Side-chain swaps in a minibinder against a flavodoxin-like domain-containing protein

The target is a flavodoxin-like domain-containing protein.

Target sequence: MTELIAFFSRGDENYVDGEIKTLETGNTEVVAGVIQKLTGAELFKIEPLKEYSKDYNECIAQAQSDQMQNVRPELKAYPESIEPYEAIYLGFPNYWGTMPMAVFTFLEHFDFTGKIIRPFCTHEGSGMADCLNDLINLCPDAKVEEGLVINGSRVYKSVKEIEDWVAAVGKIS

Starting binder sequence: SKENTKDLLPPFNITPEQVKEIVRKVEELLKEYPDNLYLQRYFKILKITDETGKEEDKKALWNYIQE

In silico complex, binder last:
């Protein structure tokens, strides 16, 4: 099976286990790296052209504005095509109860008809909230799986959980 | 609008009075934008926190904002 890992992730100041910490690698990117090592799938980082602020408080205000205005941030790049991939691992943090709006931009750029979408979400306590429902509504002709939810503050302790999930979804396809 | 975002952010250690103020602001925005899905979802979580005043509901609100 030919697979893609497409993910949005942000380092810099993040809320981690009750504190604001500067992350060298965003939590979603850590999960994406584990999946890549297990599958050999190609990685693609979803990056908005206008970066979110490195300052935590500015970042959450920017994200709130994007969500409220239902914007589609322009991206720095896209894969040339998703046609070769049968399954897409789609990674994102939970931003204000749903996916970051840059992920909406990415999803609307391609036709996911007949694709398997395997979401993985990082969070600090809200789980996937409305992410899965919004993803299903954006990609109605794809097979959107239930996905994996990983607490970001424990991301480095979650390798076995990620491994078990990847093994399970690989057996179904 | 820019005023819609910064006025809606709760402070790090939100008080019951601050929750009520944000509820009021989001409610006014919902009168203007009743079909806005984000405002509907945010209002729902804010109202739970306002009505219960429980620490667990404040934590859920804070997680919703911070993630």
């Amino acid at each position: 099976m030919t697979e893609l890992i497409a993910f949005f992730s942000r380092g810099d100041e993040n809320y981690v286990d009750g504190e604001i910490k500067t992350l060298e690698t965003g939590n979603t990117e850590v999960v994406a790296g584990v999946i890549q090592k297990l599958t050999g799938a190609e990685l693609f980082k979803i990056e908005p052209l206008k970066e979110y602020s490195k300052d935590y408080n500015e970042c959450i205000a920017q994200a709130q504005s994007d969500q409220m205005q239902n914007v589609r941030p322009e991206l720095k790049a896209y894969p040339e095509s998703i046609e070769p991939y049968e399954a897409i691992y789609l990674g994102f943090p939970n931003y204000w109860g749903t996916m970051p709006m840059a992920v909406f931009t990415f999803l609307e750029h391609f036709d996911f008809t007949g694709k398997i979408i395997r979401p993985f979400c990082t969070h600090e306590g809200s789980g996937m909230a409305d992410c899965l429902n919004d993803l299903i509504n954006l990609c109605p002709d794809a097979k959107v799986e239930e996905g994996l939810v990983i607490n970001g503050s424990r991301v480095y302790k979650s390798v076995k959980e990620i491994e078990d999930w990847v093994a399970a979804v690989g057996k179904i396809s | 609008s820019k005023e819609n975002t910064k006025d809606l952010l709760p402070p790090f250690n939100i008080t019951p009075e601050q929750v009520k103020e944000i509820v009021r602001k989001v409610e006014e925005l919902l009168k203007e934008y009743p079909d806005n899905l984000y405002l509907q979802r945010y209002f729902k979580i804010l109202k739970i926190t306002d009505e219960t005043g429980k620490e667990e509901d404040k934590k859920a609100l804070w997680n919703y904002i911070q993630e």

All structures and binding outcomes here are predictions drawn from modelled interfaces, not measurements.

When introduced into this binder, Arg41→Phe is predicted to impair binding to the target. Arg41, in the binder's third helix, forms salt bridges with the target's Asp130 and Asp134. Phenylalanine has no charge to offer these carboxylates, which may be why the variant cannot be placed reliably on the target. The starting design remains the incumbent, the best design so far.

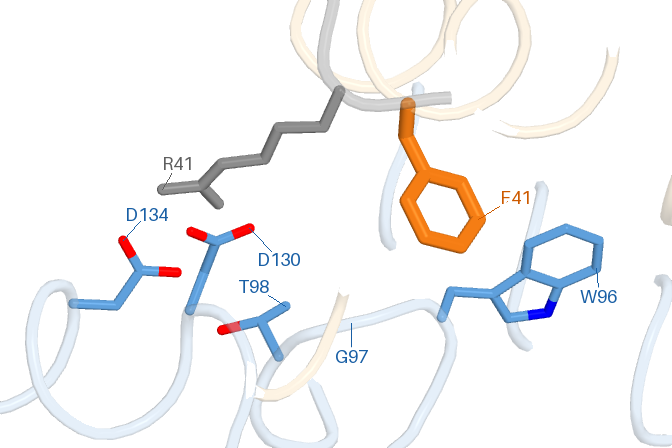
Arg41→Phe laid onto the incumbent's pose, with the old side chain gray, the new one orange, and target residues including Asp130 and Asp134 blue. Here and below, any dashes link polar atoms that lie close in one sampled model; the text follows the consensus of the predictions, so the two can differ.

Summary for Glu67→Asp: a neutral change in predicted binding. Glu67, the binder's last residue, hydrogen-bonds to the target loop from Glu124 to Ser126. The shorter aspartate instead bonds to the target's Asn14, Asn27 and Thr28 and touches Pro93. Binder Asn63 gains a hydrogen bond while Tyr64 loses one. One polar site seems about as good as the other, and the incumbent stays.

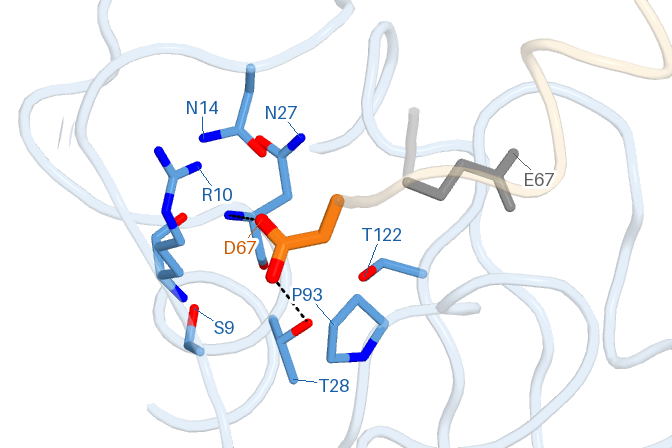
Glu67→Asp, with the old binder laid onto the new pose near target Asn14, Asn27, Thr28 and Pro93.

Arg41→Ser is a large loss for predicted binding. Serine has neither the length nor the charge with which arginine engages the target's Asp130 and Asp134. No dependable pose emerges, so the missing salt bridges are a likely cause but an inferred one.

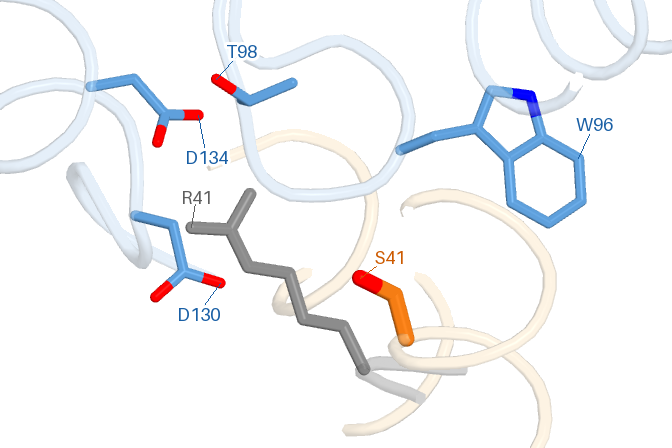
Arg41→Ser laid onto the incumbent's pose, beside target Trp96, Thr98, Asp130 and Asp134.

In this binder, Tyr38→Val is predicted to impair binding severely. From the third helix, Tyr38 hydrogen-bonds to the target's Gln64 and lies against Gln64, Gln67, Met68 and Trp96. With valine, the binder's placement becomes uncertain. A short, branched side chain probably cannot cover the surface that the ring spans.

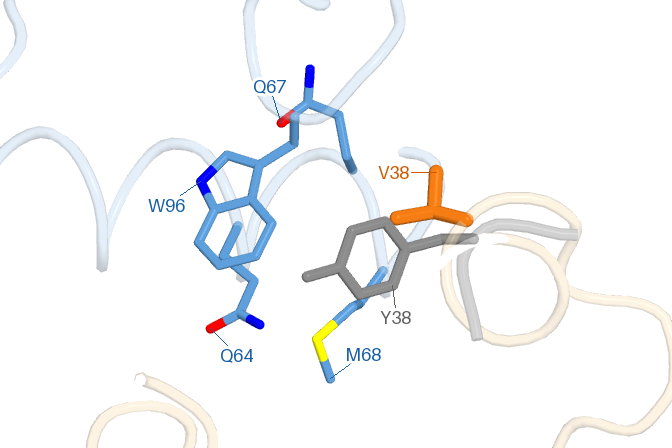
Tyr38→Val beside target Gln64, Gln67, Met68 and Trp96.

Summary for Thr5→Val: little change in computed binding. Thr5, in the binder's first helix, touches the target's Met68. Valine keeps that contact and adds Gln64 and Ser65, while binder Glu67 slips off target Gly125. The broader contact brings no clear benefit, and threonine stays.

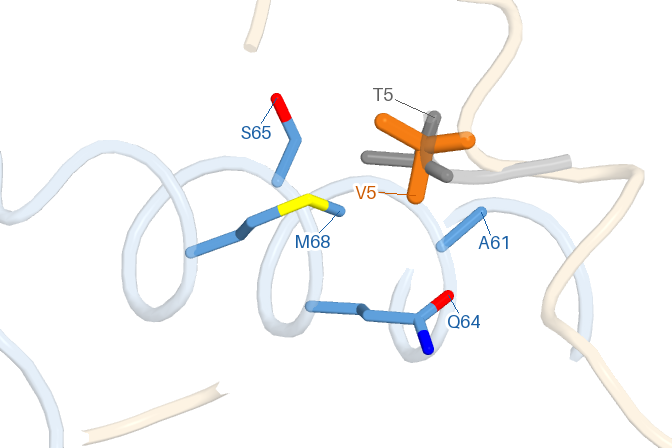
Thr5→Val beside target Ala61, Gln64, Ser65 and Met68.

Leu9→Asn is a loss for predicted binding. Leu9 extends from a binder loop into a largely nonpolar patch formed by the target's Ile60, Ala61, Gln64 and Trp96. The variant has no trustworthy pose. Asparagine is close to leucine in size, so the likely problem is the cost of taking its polar amide out of water.

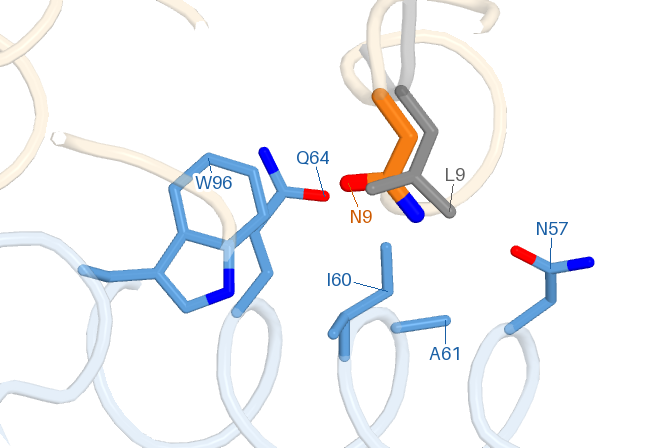
Leu9→Asn beside target Ile60, Ala61, Gln64 and Trp96.

Introduced into the incumbent, Leu39→Arg is expected to weaken binding greatly. Leu39, in the third helix, rests on the target's Met68. A long, charged arginine is presumably a poor partner for that nonpolar side chain, though the modelled complex is too uncertain to show what it does there.

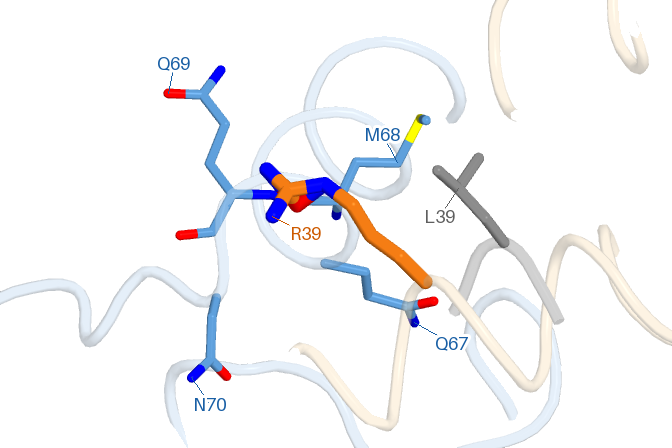
Leu39→Arg beside target Gln67, Met68, Gln69 and Asn70.

Summary for Tyr38→Trp: a neutral change, as modelled. Tryptophan covers the same target residues as tyrosine but gives up the hydrogen bond to Gln64, and binder Glu67 loses some of its hold on target Glu124 and Gly125. Set beside the valine result, this suggests that a broad aromatic face matters more than the hydroxyl. The incumbent keeps tyrosine.

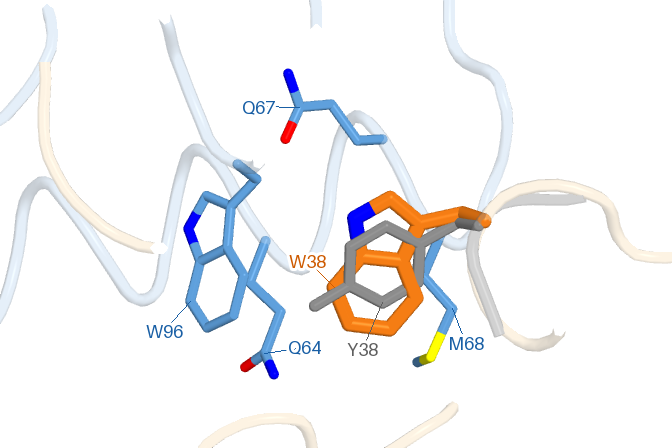
Tyr38→Trp beside target Gln64, Gln67, Met68 and Trp96.

Glu67→Pro is a gain for predicted binding. The terminal residue leaves the target's loop at His123 to Ser126 and settles against Tyr56, Ile60 and Tyr95, a hydrophobic group that plausibly suits proline's nonpolar ring. The backbone of binder Asn63 gains a hydrogen bond to target Ser126, while binder Leu8 and Gln66 lose their packing against Met68 and Tyr56, respectively. This variant becomes the incumbent.

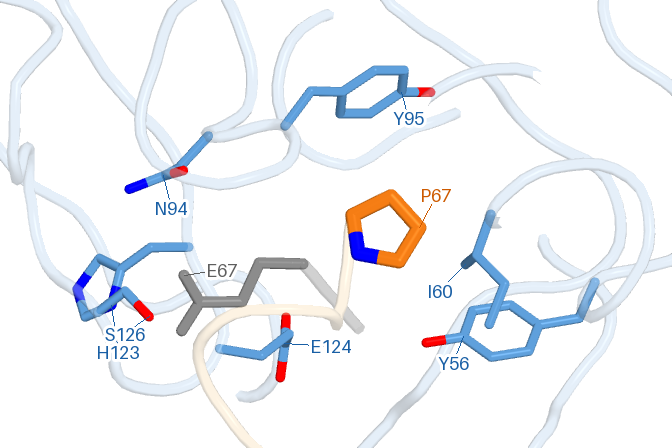
Glu67→Pro with target Tyr56, Ile60, Tyr95, His123, Glu124 and Ser126.

When added to this new incumbent, Gln66→Lys has essentially no predicted effect on binding. Both side chains, in the binder's tail, lie against the target's Tyr15 and Glu124. Lysine trades a hydrogen bond with target Tyr56 for one with the Glu124 backbone, and binder Trp62 and Asn63 lose hydrogen bonds. The contacts do not show why these losses cost so little. Glutamine stays.

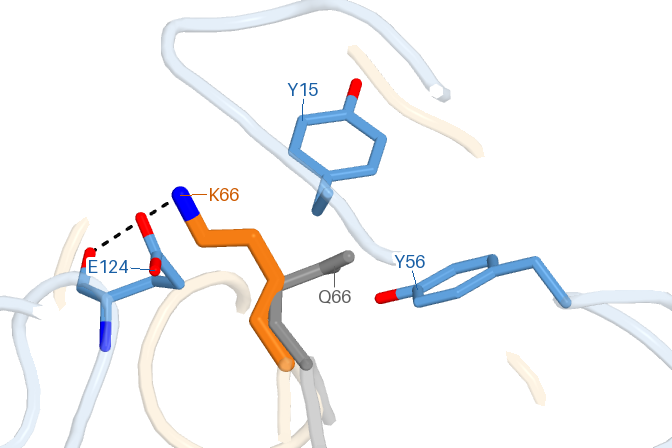
Gln66→Lys beside target Tyr15, Tyr56 and Glu124.

Summary for Arg41→Lys: a major setback for predicted binding. Lysine preserves the positive charge, yet the variant finds no reliable pose. Charge alone therefore seems insufficient. Bridging the target's Asp130 and Asp134 probably takes arginine's longer reach and its flat guanidinium group, which donates hydrogen bonds in several directions.

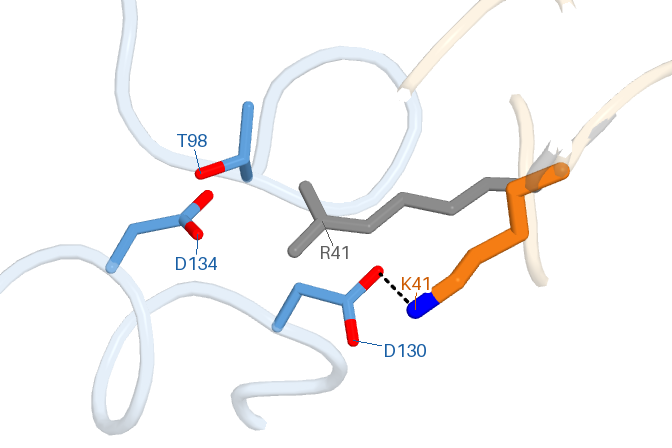
Arg41→Lys beside target Thr98, Asp130 and Asp134.

Arg41→Tyr is a heavy loss for computed binding. Tyrosine can donate a hydrogen bond but cannot replace the salt bridges to target Asp130 and Asp134, and the binder's position is again unresolved. Nothing in the contacts explains why phenylalanine suffers less, but every replacement tried points to a need for arginine itself.

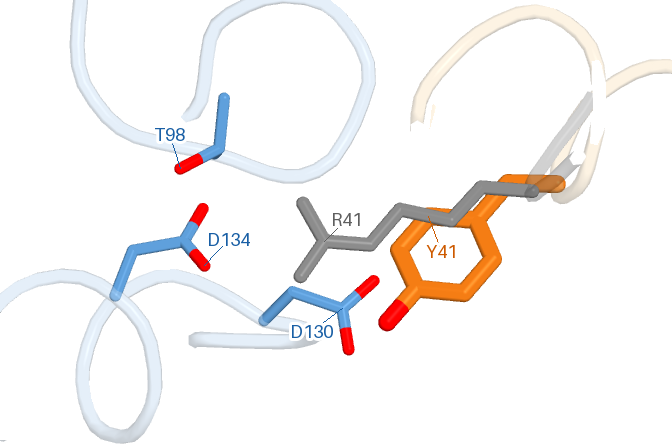
Arg41→Tyr laid onto the incumbent's pose, beside target Thr98, Asp130 and Asp134.

When introduced into this binder, Ile65→Ala is predicted to improve binding greatly. Position 65, in the fourth helix, touches the target's Trp96 with either side chain. With alanine, binder Pro10 also reaches Trp96, and binder Tyr38 meets target Thr98. Isoleucine branches at its beta carbon, close to the backbone, so removing that branch may ease crowding and favor the helix. Ala65 joins Pro67 in the incumbent.

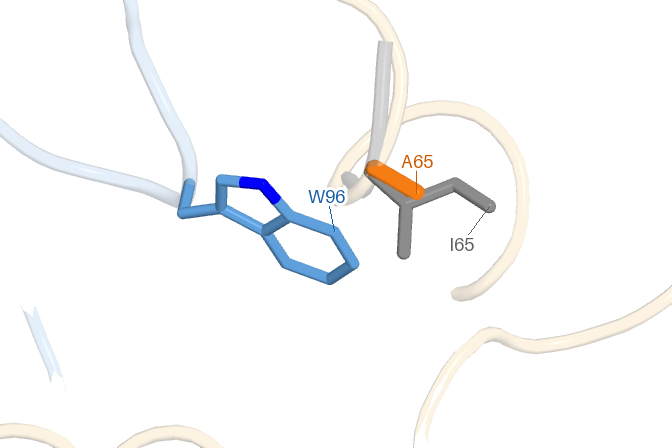
Ile65→Ala beside target Trp96.

Summary for Pro67→Ile: an improvement in predicted binding. Isoleucine keeps proline's contacts with the target's Tyr56, Ile60 and Tyr95 and extends to Cys59. Its backbone also hydrogen-bonds to target Tyr56 and to the backbone of Tyr15. Fuller hydrophobic packing may contribute, as may a backbone freed from proline's ring. The incumbent now carries Ala65 and Ile67.

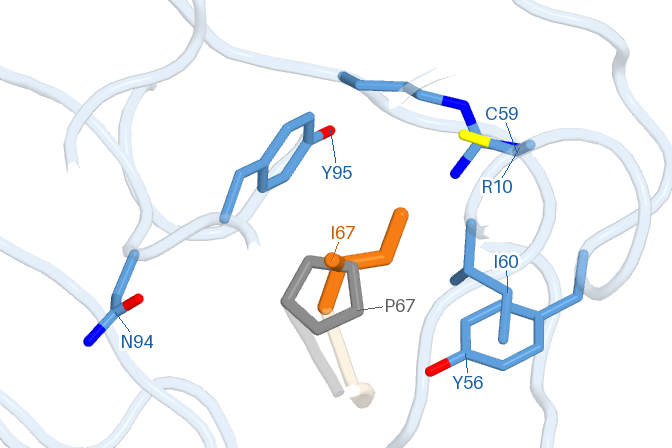
Pro67→Ile among target Tyr56, Cys59, Ile60 and Tyr95.

Ile67→Glu is a large loss for modelled binding. Restoring the starting residue takes the binder's terminus out of the hydrophobic pocket and back to the target loop at Glu124 to Ser126. Glutamate makes hydrogen bonds there, but binder Asn63 and Tyr64 lose their backbone bonds to Ser126. Polar contacts, which must compete with water, apparently cannot make up for the lost packing. Ile67 stays.

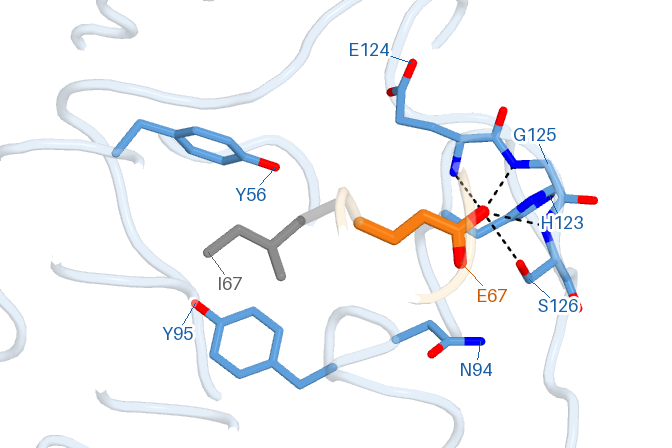
Ile67→Glu with target Tyr56, Asn94, Tyr95 and His123 to Ser126.

Placed in the incumbent, Leu9→Ile is expected to leave binding about the same. Isoleucine still touches the target's Ile60 and Trp96 but no longer Ala61, and binder Ile67 loses its backbone bond to target Tyr15. Given the asparagine result, this loop position seems to depend more on nonpolar character than on exact shape. Leucine is retained.

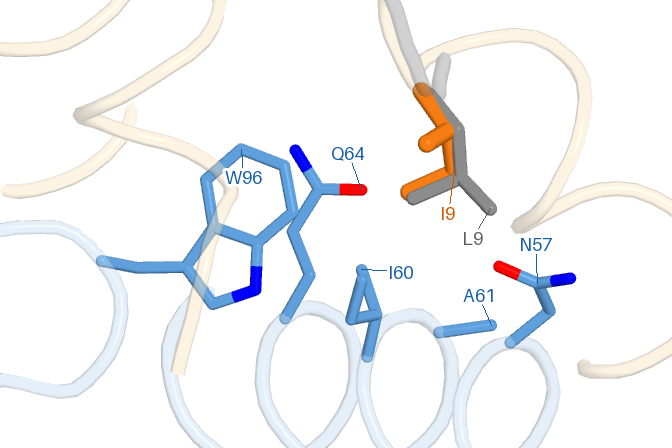
Leu9→Ile beside target Ile60, Ala61, Gln64 and Trp96.

Summary for Ala65→Met: a neutral change in predicted binding. Methionine keeps the contact with target Trp96 and adds Ile60, while binder Pro10 loses touch with Trp96. Since this larger, unbranched residue is tolerated, isoleucine's drawback here is more likely its branching than its size. The incumbent keeps alanine.

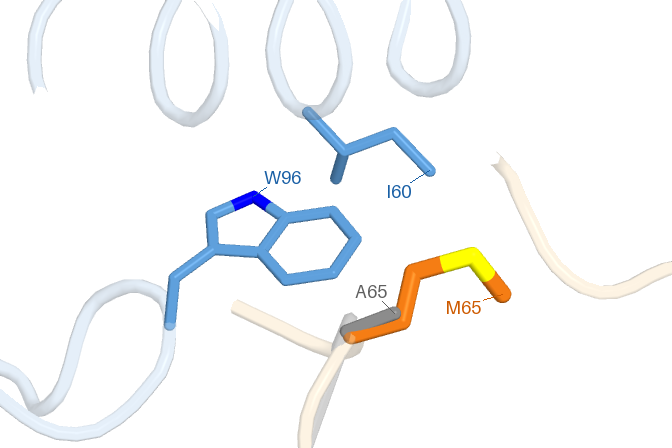
Ala65→Met beside target Ile60 and Trp96.

The best design overall differs from the start by Ile65→Ala and Glu67→Ile. Its predicted binding is far better than that of the starting design, and its interface is modelled with confidence.

Final binder sequence: SKENTKDLLPPFNITPEQVKEIVRKVEELLKEYPDNLYLQRYFKILKITDETGKEEDKKALWNYAQI

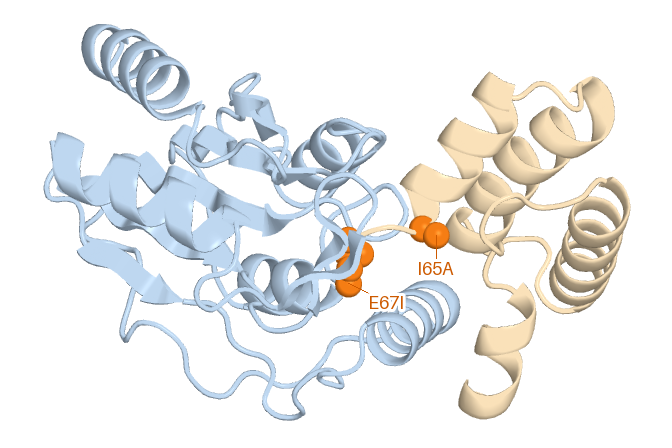
The final complex, with the target pale blue, the binder pale orange, and the side chains of Ala65 and Ile67 as orange spheres.

Against this target, the predictions favor a binder that combines one specific charged anchor with well-fitted nonpolar surfaces. The anchor is arginine at binder position 41, facing the target's Asp130 and Asp134. Position 38 does best with a large aromatic ring, either tyrosine or tryptophan. Leucine suits position 39, against target Met68, and leucine or isoleucine suits position 9, against target Ile60 and Trp96. At position 65, also beside Trp96, the preference is for a helix-friendly residue without a beta branch, such as alanine or methionine. Position 67 favors a hydrophobic residue, isoleucine ahead of proline, in the pocket lined by the target's Tyr56, Cys59, Ile60 and Tyr95.

Positions 5 and 66 tolerate the swaps tried. Binder Asn36, Tyr42, Trp62, Asn63 and Tyr64 also contact the target, but no variant tests them. The predictions argue against replacing Arg41, even with lysine, and against a small side chain at 38, a polar one at 9, arginine at 39, isoleucine at 65 or an acidic residue at 67.